The target is bacterial ketosteroid isomerase: MSKSLVELAKEYSGAWAAHDPDAIAAMHTDDSVFELHDVGAPATGRAAVRDLIAILLTAVPDLRFELKRAHFGAEHFVTEYVMSGTAEGKPFAIAGADVFTMRDGLVGRKDSYLDWLAYQRQVGVDPVATFKALGR

The starting design is an 83-residue minibinder: LTEKQLELIKALKDLIESLKKGDARAVFYAYYEVIESMKENNIDKKYIRELKRLYRAYYKGSEDARLDAIELAEKVIEIVRSS

In silico complex, binder last:
């Protein structure tokens, strides 16, 4: 009675839509890695993943995702989207993709790849500056 | 009806509801749930192909595709119930 990856992806997306770092982190494995590429060091472990999520949602309180496509494998899935919100008083909408490596119905690794060039053009600052608490 | 058939009917109803509401995130996941469940239930592949075509048009903004997808989903529910 395992949930399908489609069901897991739906639940995971719902936790992000609710802006609930604890609910999101609960869907990650104990040793999970969340890497937001080109912004900071990977968050390793559920507690660090939770803290990274809280930083993102604090920096962009209106963060949202427009889902474009998904690709489901046996033990992984990919989502393609537009990530949008307001940062530094400026609206942005940038293309992105997440690769989820699943283990035992939980996220063992999440790799997020976003168009940070578009972000800088729209917001006017390096995303590292926006998310400075990520250890930059 | 089998458990797999009931799961497909539920997914089709979720798709219909989300299309009527215009809830894009709900439509997105309901669509993938329906595709997966139709395959598990060996639904004639022509319905899978048509739903994919309608979803692509819906995503691009076609109101006709939204309505046609609802109709297709209702048709598949009736196919399952009459099997």
């Amino acid at each position: 009675m395992s949930k399908s990856l489609v069901e897991l992806a739906k639940e995971y997306s719902g936790a992000w839509a609710a802006h609930d770092p604890d609910a999101i982190a609960a869907m990650h494995t104990d040793d999970s890695v969340f890497e937001l590429h080109d912004v900071g060091a990977p968050a390793t472990g559920r507690a660090a993943v939770r803290d990274l999520i809280a930083i993102l949602l604090t920096a962009v309180p209106d963060l949202r995702f427009e889902l474009k496509r998904a690709h489901f494998g046996a033990e992984h899935f990919v989502t393609e989207y537009v990530m949008s919100g307001t940062a530094e008083g400026k609206p942005f909408a940038i293309a992105g993709a997440d690769v989820f490596t699943m283990r035992d119905g939980l996220v063992g690794r999440k790799d997020s790849y976003l168009d940070w060039l578009a972000y800088q053009r729209q917001v006017g600052v390096d995303p590292v500056a926006t998310f400075k608490a990520l250890g930059r | 009806l089998t458990e797999k058939q009931l799961e497909l009917i539920k997914a089709l109803k979720d798709l219909i509801e989300s299309l009527k509401k215009g809830d894009a995130r709900a439509v997105f996941y309901a669509y993938y749930e329906v595709i997966e469940s139709m395959k598990e239930n060996n639904i004639d592949k022509k319905y899978i192909r048509e739903l994919k075509r309608l979803y692509r048009a819906y995503y691009k903004g076609s109101e006709d595709a939204r309505l046609d997808a609802i109709e297709l989903a209702e048709k598949v529910i009736e196919i399952v119930r009459s099997s």

The site combines a target helix, carrying Val6, Ala9, Lys10 and Ser13, with a strand running from Leu67 to Phe72. The starting binder meets it through Arg25, Phe28, Tyr29, Tyr32 and Glu33 on helix 2, plus Tyr59 on helix 3. All structures and binding outcomes here are computed, not measured. Each candidate applies edits to the incumbent, the best binder so far.

F28Y/Y59R versus the incumbent: predicted far worse. The binder's Phe28 originally lies against target Leu67, Arg69 and Ala70, and its Tyr59 against target Lys68. The candidate has no reliable pose, so contacts cannot show whether the added hydroxyl or the new charge is responsible. Neither edit is kept.

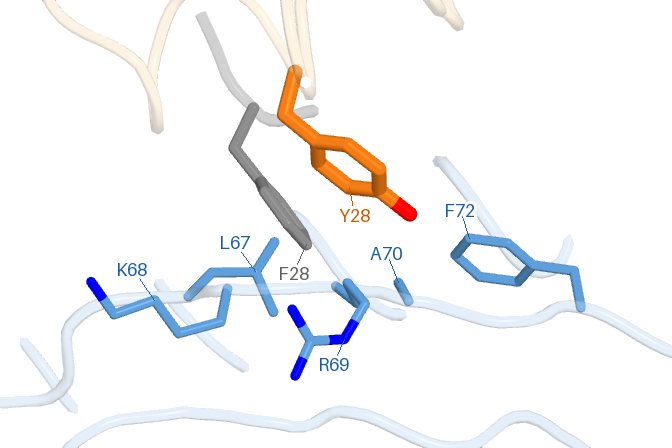
F28Y beside target Leu67 to Ala70 and Phe72, with the old side chain gray, the new one orange and target residues blue. Each close-up shows one of several predicted models, with close polar atoms joined by dashes; the discussion ignores those that don't recur across predictions.

With A30D in place, predicted binding rises sharply. Ala30 on binder helix 2 has no steady target contact, whereas aspartate forms a salt bridge with target Lys10, which probably explains the gain. Nearby, binder Phe28 picks up target Lys68, and binder Tyr29 adds target Val6 and Phe72. Binder Tyr59 trades its packing against target Lys68 for a hydrogen bond to Glu66. This candidate becomes the incumbent.

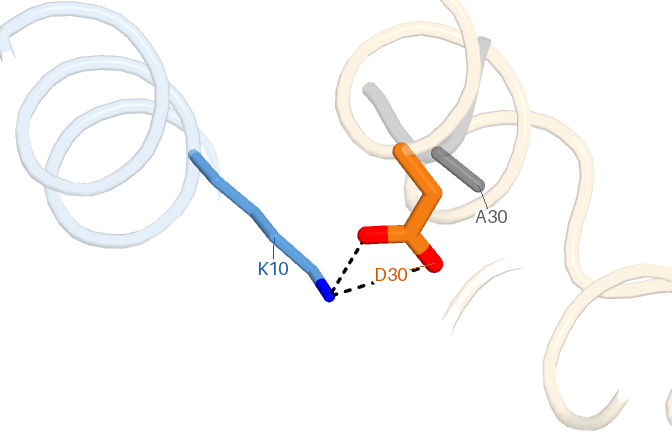
A30D beside target Lys10.

With E33R/Y59F, the binder is expected to bind less tightly. Its Glu33 touches target Val6 and hydrogen-bonds to Ser4; arginine keeps only the Val6 contact. Binder Phe59, lacking the hydroxyl, gives up the bond to target Glu66 and rests against Lys68. Either lost hydrogen bond could matter, and both edits are dropped.

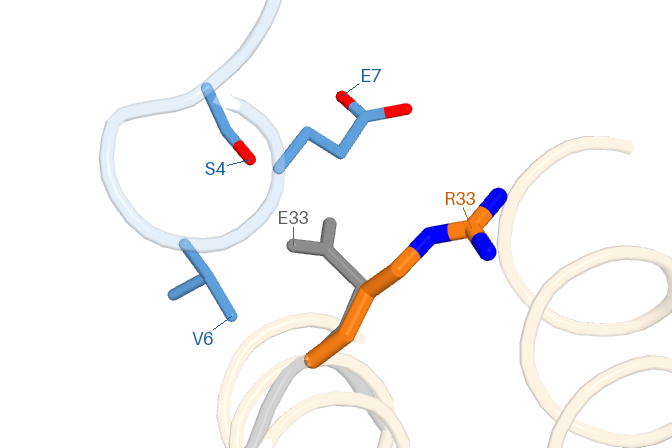
E33R with target Ser4, Val6 and Glu7.

A26R versus the incumbent: predicted far worse. Ala26 on binder helix 2 only grazes target Lys10, and the arginine version cannot be placed with confidence. A long, positive side chain may crowd the interface or repel that lysine. Alanine stays.

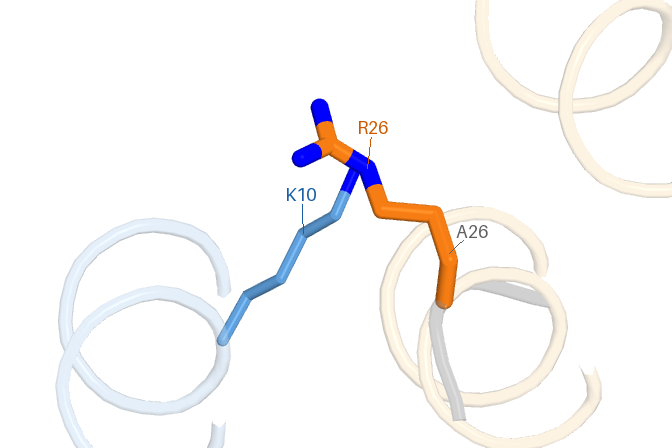
A26R laid onto the earlier design's pose, near target Lys10.

With R25Q/Y59Q in place, predicted binding falls. Binder Arg25 leans on target Ser13 and hydrogen-bonds to the Lys10 backbone, while the shorter, neutral glutamine bonds to Ser13 instead. At binder position 59, the hydrogen bond moves from target Glu66 to the Lys68 backbone. Arginine's reach may be what is missed, though the pair does not isolate it. The incumbent stands.

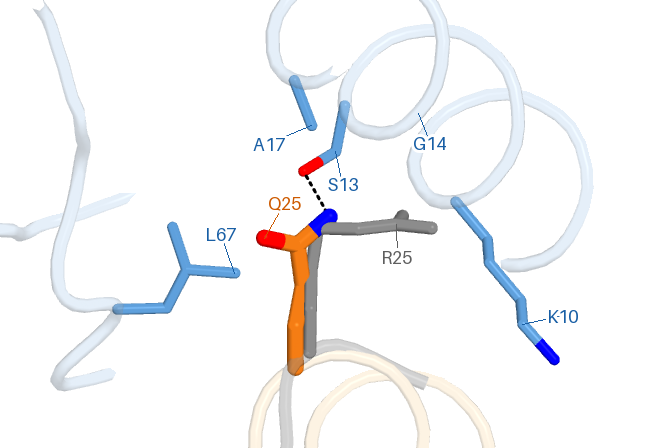
R25Q among target Lys10, Ser13, Gly14 and Ala17.

With Y32E/Y59Q, the binder is expected to bind much less tightly. Its Tyr32 covers target Ala70 and Phe72 and hydrogen-bonds to the Ala70 backbone. Glutamate touches target Val6 and Phe72 but loses that bond, and binder Gln59 only brushes target Lys68. Replacing a ring with a charge amid nonpolar residues is a plausible cost. Neither edit carries forward.

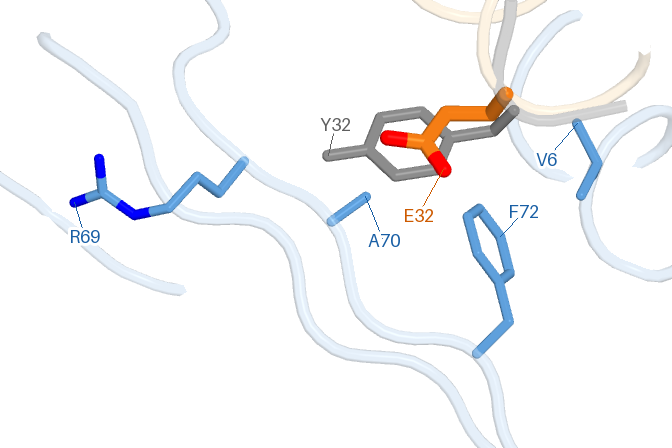
Y32E with target Val6, Arg69, Ala70 and Phe72.

F28Y/Y29M versus the incumbent: predicted far worse. Binder Phe28 spans target Leu67 through Ala70, while binder Tyr29 sits between the target's helix and strand, touching Val6, Ala9, Lys10, Ser13, Leu67 and Phe72. Changing both central rings leaves no dependable pose. F28Y has again appeared with a partner, so its own effect is unresolved. Both edits are discarded.

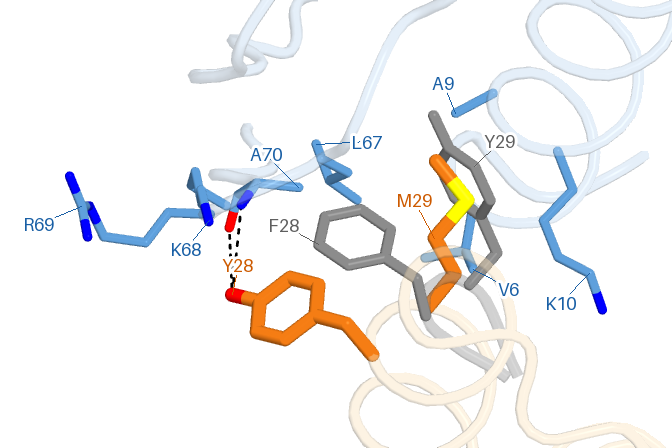
F28Y/Y29M facing target Val6, Ala9, Lys10 and Leu67 to Ala70.

With K10R/Y29I in place, predicted binding falls steeply. The binder's own Lys10, on helix 1, has no steady target contact, which points suspicion at the loss of its Tyr29. Branched isoleucine probably cannot cover the surface that the flat ring does, although there is no trustworthy pose to confirm this. The incumbent is unchanged.

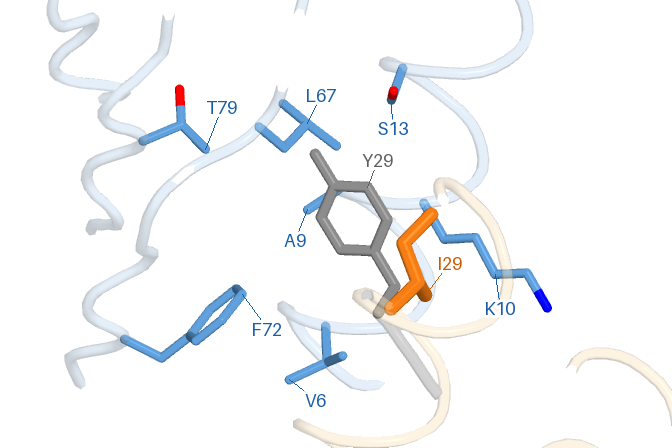
Y29I laid onto the earlier design's pose, near target Val6, Lys10, Leu67 and Phe72.

With E7F/Y59Q, the binder is expected to bind more tightly. Position 7 on binder helix 1 makes no steady target contact as either glutamate or phenylalanine. Binder Gln59 replaces tyrosine's hydrogen bond to target Glu66 with one to the Lys68 backbone. An amide may suit this strand, but Y59Q also appears in two earlier losing pairs, and the contacts do not settle which edit helps. Both enter the incumbent.

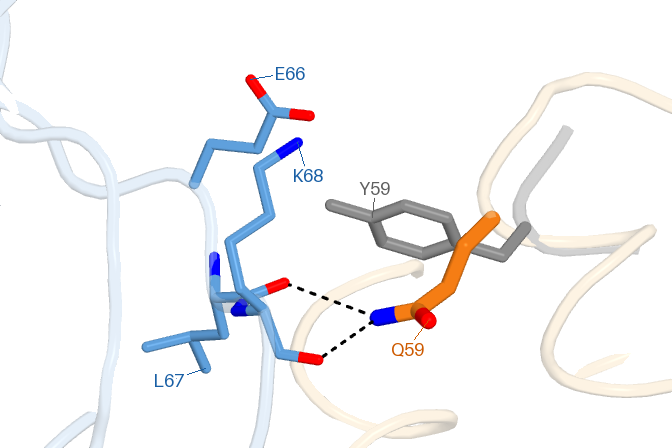
Y59Q beside target Glu66, Leu67 and Lys68.

Y29F/D30S versus the incumbent: predicted far worse. Binder Phe29 retains target Ala9, Lys10, Ser13 and Leu67 but loses Val6 and Phe72. Binder Ser30 makes no steady contact, so the salt bridge to target Lys10 disappears. Given the effect of A30D alone, that loss is a likely contributor. The pair is set aside.

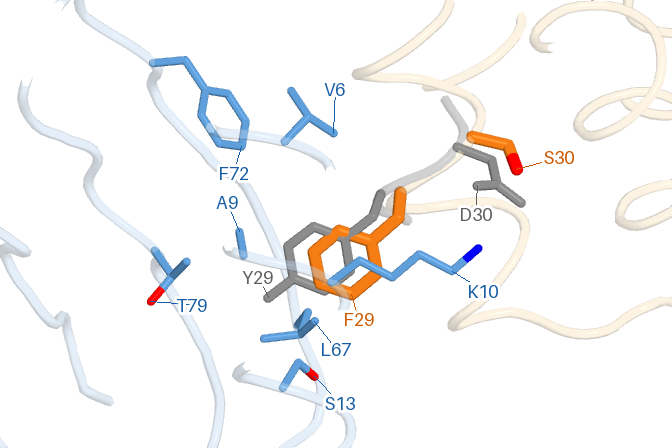
Y29F/D30S with target Val6, Lys10, Ser13, Leu67 and Phe72.

With A24K/Y29F in place, predicted binding stays about level. Neither alanine nor lysine at position 24 of binder helix 2 steadily touches the target. Binder Phe29 keeps all of tyrosine's partners except target Phe72. This suggests that the hydroxyl is dispensable and that D30S accounts for much of the preceding drop. The incumbent remains.

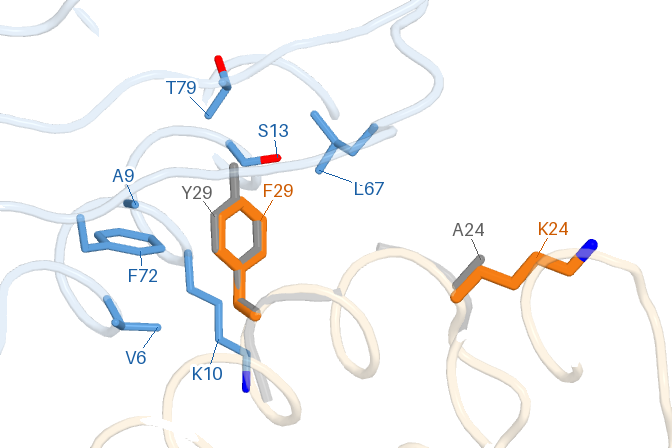
A24K/Y29F with target Val6, Ala9, Lys10, Ser13 and Leu67.

With Y29F/E36I, the binder is expected to bind more tightly. Its Phe29 again gives up only target Phe72. Further along binder helix 2, Glu36 has no steady contact, but isoleucine settles against that same target ring. A nonpolar partner for Phe72 plausibly supplies the gain, though E36I is not tested alone. This candidate becomes the incumbent.

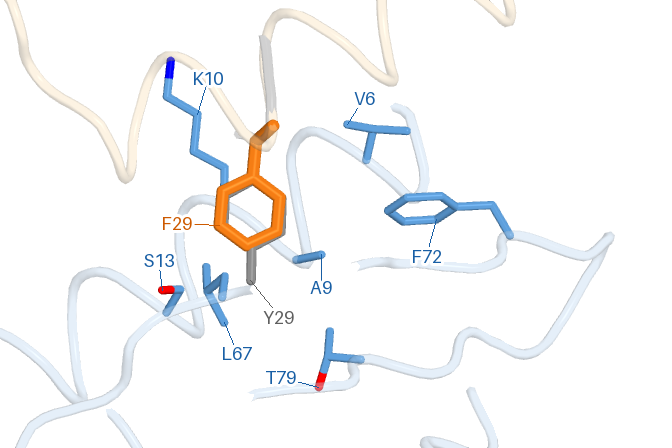
Y29F among target Val6, Ala9, Lys10, Ser13, Leu67 and Phe72.

F29D versus the incumbent: predicted far worse. Binder Phe29 contacts target Val6, Ala9, Lys10, Ser13 and Leu67, and no reliable pose emerges with aspartate. A small, charged side chain probably leaves this largely nonpolar patch unfilled and is costly to remove from water. Phenylalanine stays.

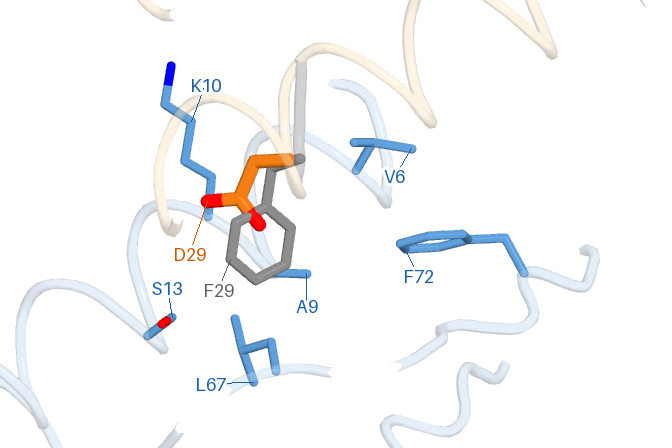
F29D laid onto the earlier design's pose, near target Val6, Ala9, Lys10 and Leu67.

With F29Y/E33D in place, predicted binding falls. Binder Tyr29 touches the same residues as phenylalanine. Binder Asp33, like glutamate, bonds to target Ser4, touches Val6 and lies near the like-charged Glu7. The binder's Asp14 now also approaches target Glu7, which may add repulsion, but contacts at the edited positions do not explain the decline. Neither edit is kept.

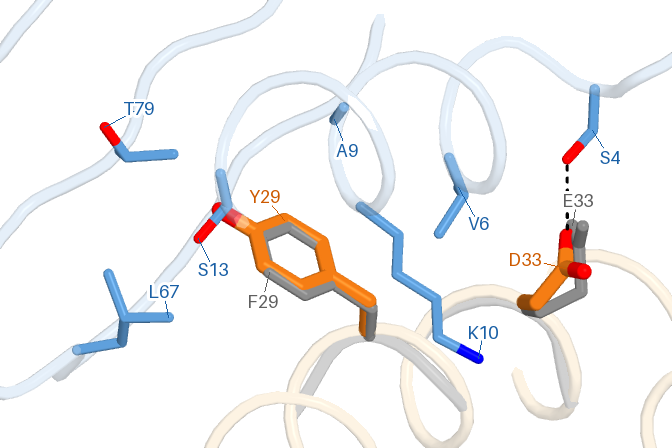
F29Y/E33D with target Ser4, Val6, Lys10, Ser13 and Leu67.

With F29L/I36W, the binder is expected to bind much less tightly. Leucine removes the binder ring that spans the target's helix and Leu67, while tryptophan adds bulk where binder Ile36 meets target Phe72. Underfilling one spot or crowding the other could be responsible, but the pose is too uncertain to tell. The incumbent stands.

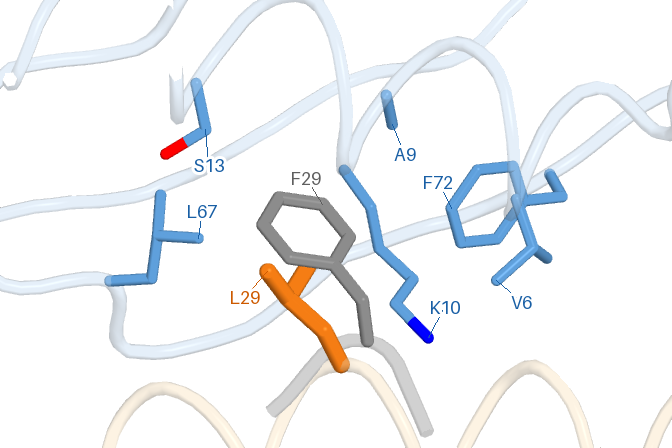
F29L beside target Val6, Ala9, Lys10, Leu67 and Phe72.

E33M versus the incumbent: predicted far worse. Binder Glu33 bonds to target Ser4 and touches Val6; methionine instead meets target Leu67 in a shifted pose. Binder Arg25 moves from target Ser13 to Gly14, Ala18 and Asp20, and binder Phe28 loses target Lys68 and Arg69. Glutamate appears to help hold the helix in register despite the nearby target Glu7, and it stays.

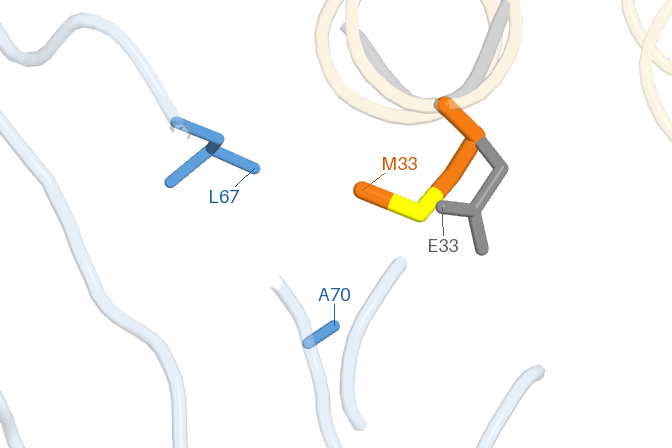
E33M with target Leu67 and Ala70, the old binder laid onto the new pose.

With R25V/F29N in place, predicted binding falls steeply. Binder Arg25 bonds to the target Lys10 backbone and lies along Ser13 and Ala17. Valine's side chain cannot make that bond, and small, polar asparagine seems a poor substitute for binder Phe29 against target Val6, Ala9 and Leu67. No dependable pose separates the two effects, and both edits are dropped.

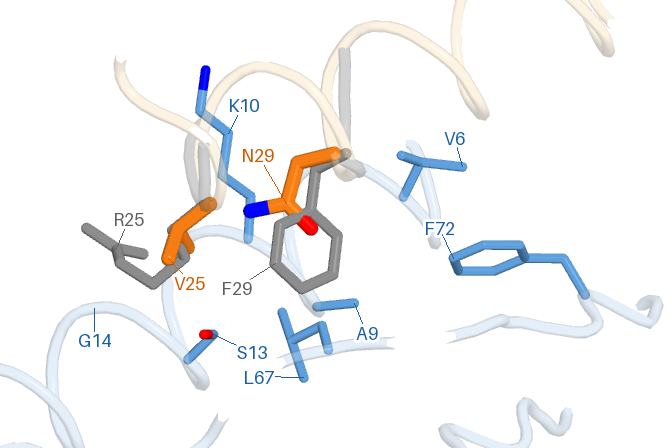
R25V/F29N laid onto the earlier design's pose, near target Val6, Lys10, Ser13 and Leu67.

With F28W/E33M, the binder is expected to bind much less tightly. It adopts a different pose. Where its Phe28 covers target Leu67 through Ala70, tryptophan touches target Phe65 and Leu67 and bonds to the Phe65 backbone. Binder position 33 leaves target Ser4 and Val6 for Phe72. Since E33M alone is already very costly, tryptophan's share is unclear. Neither edit is kept.

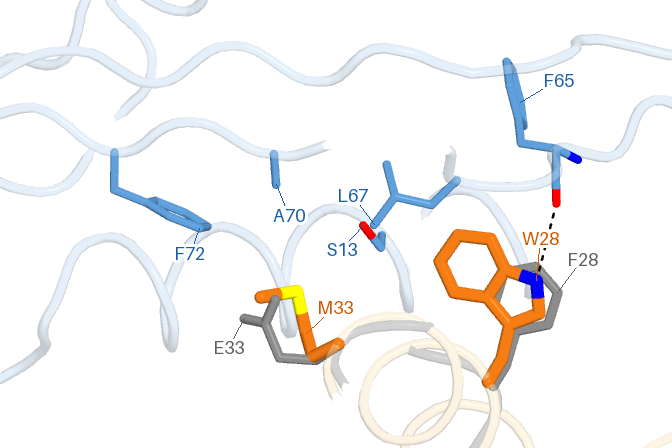
F28W/E33M with target Phe65, Leu67, Ala70 and Phe72, the old binder laid onto the new pose.

The best design overall carries E7F/Y29F/A30D/E36I/Y59Q. It has a confidently modelled interface and is predicted to bind far better than the starting design.

Its sequence: LTEKQLFLIKALKDLIESLKKGDARAVFFDYYEVIISMKENNIDKKYIRELKRLYRAYQKGSEDARLDAIELAEKVIEIVRSS

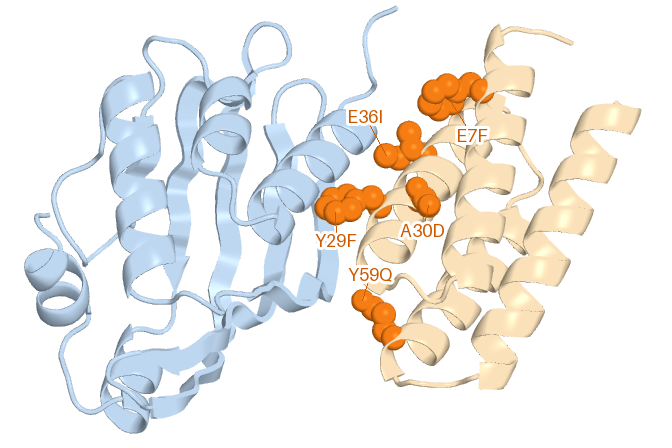
The whole final complex, with the target pale blue, the binder pale orange and side chains that differ from the start as orange spheres.

Against this target, the predictions favor a binder helix with an aromatic center: Phe28 along target Leu67 to Ala70, phenylalanine or tyrosine at 29 between the target's helix and Leu67, and Tyr32 against target Phe72 with a bond to the Ala70 backbone. Around those rings they favor polar anchors. Binder Asp30, paired with target Lys10, is the clearest single gain; binder Glu33 bonds to target Ser4, and binder Arg25 reaches the target Lys10 backbone. The binder's nonpolar Ile36 on target Phe72 and its Gln59 amide on the target Lys68 backbone also belong to the preferred set, though their support comes only from paired edits.

The predictions argue against nonaromatic residues at binder position 29, arginine in place of the small Ala26, and giving up Asp30 or Glu33. On the less direct evidence of pairs, they also discourage enlarging the binder's Phe28, shortening its Arg25 or replacing its Tyr32 with an acid.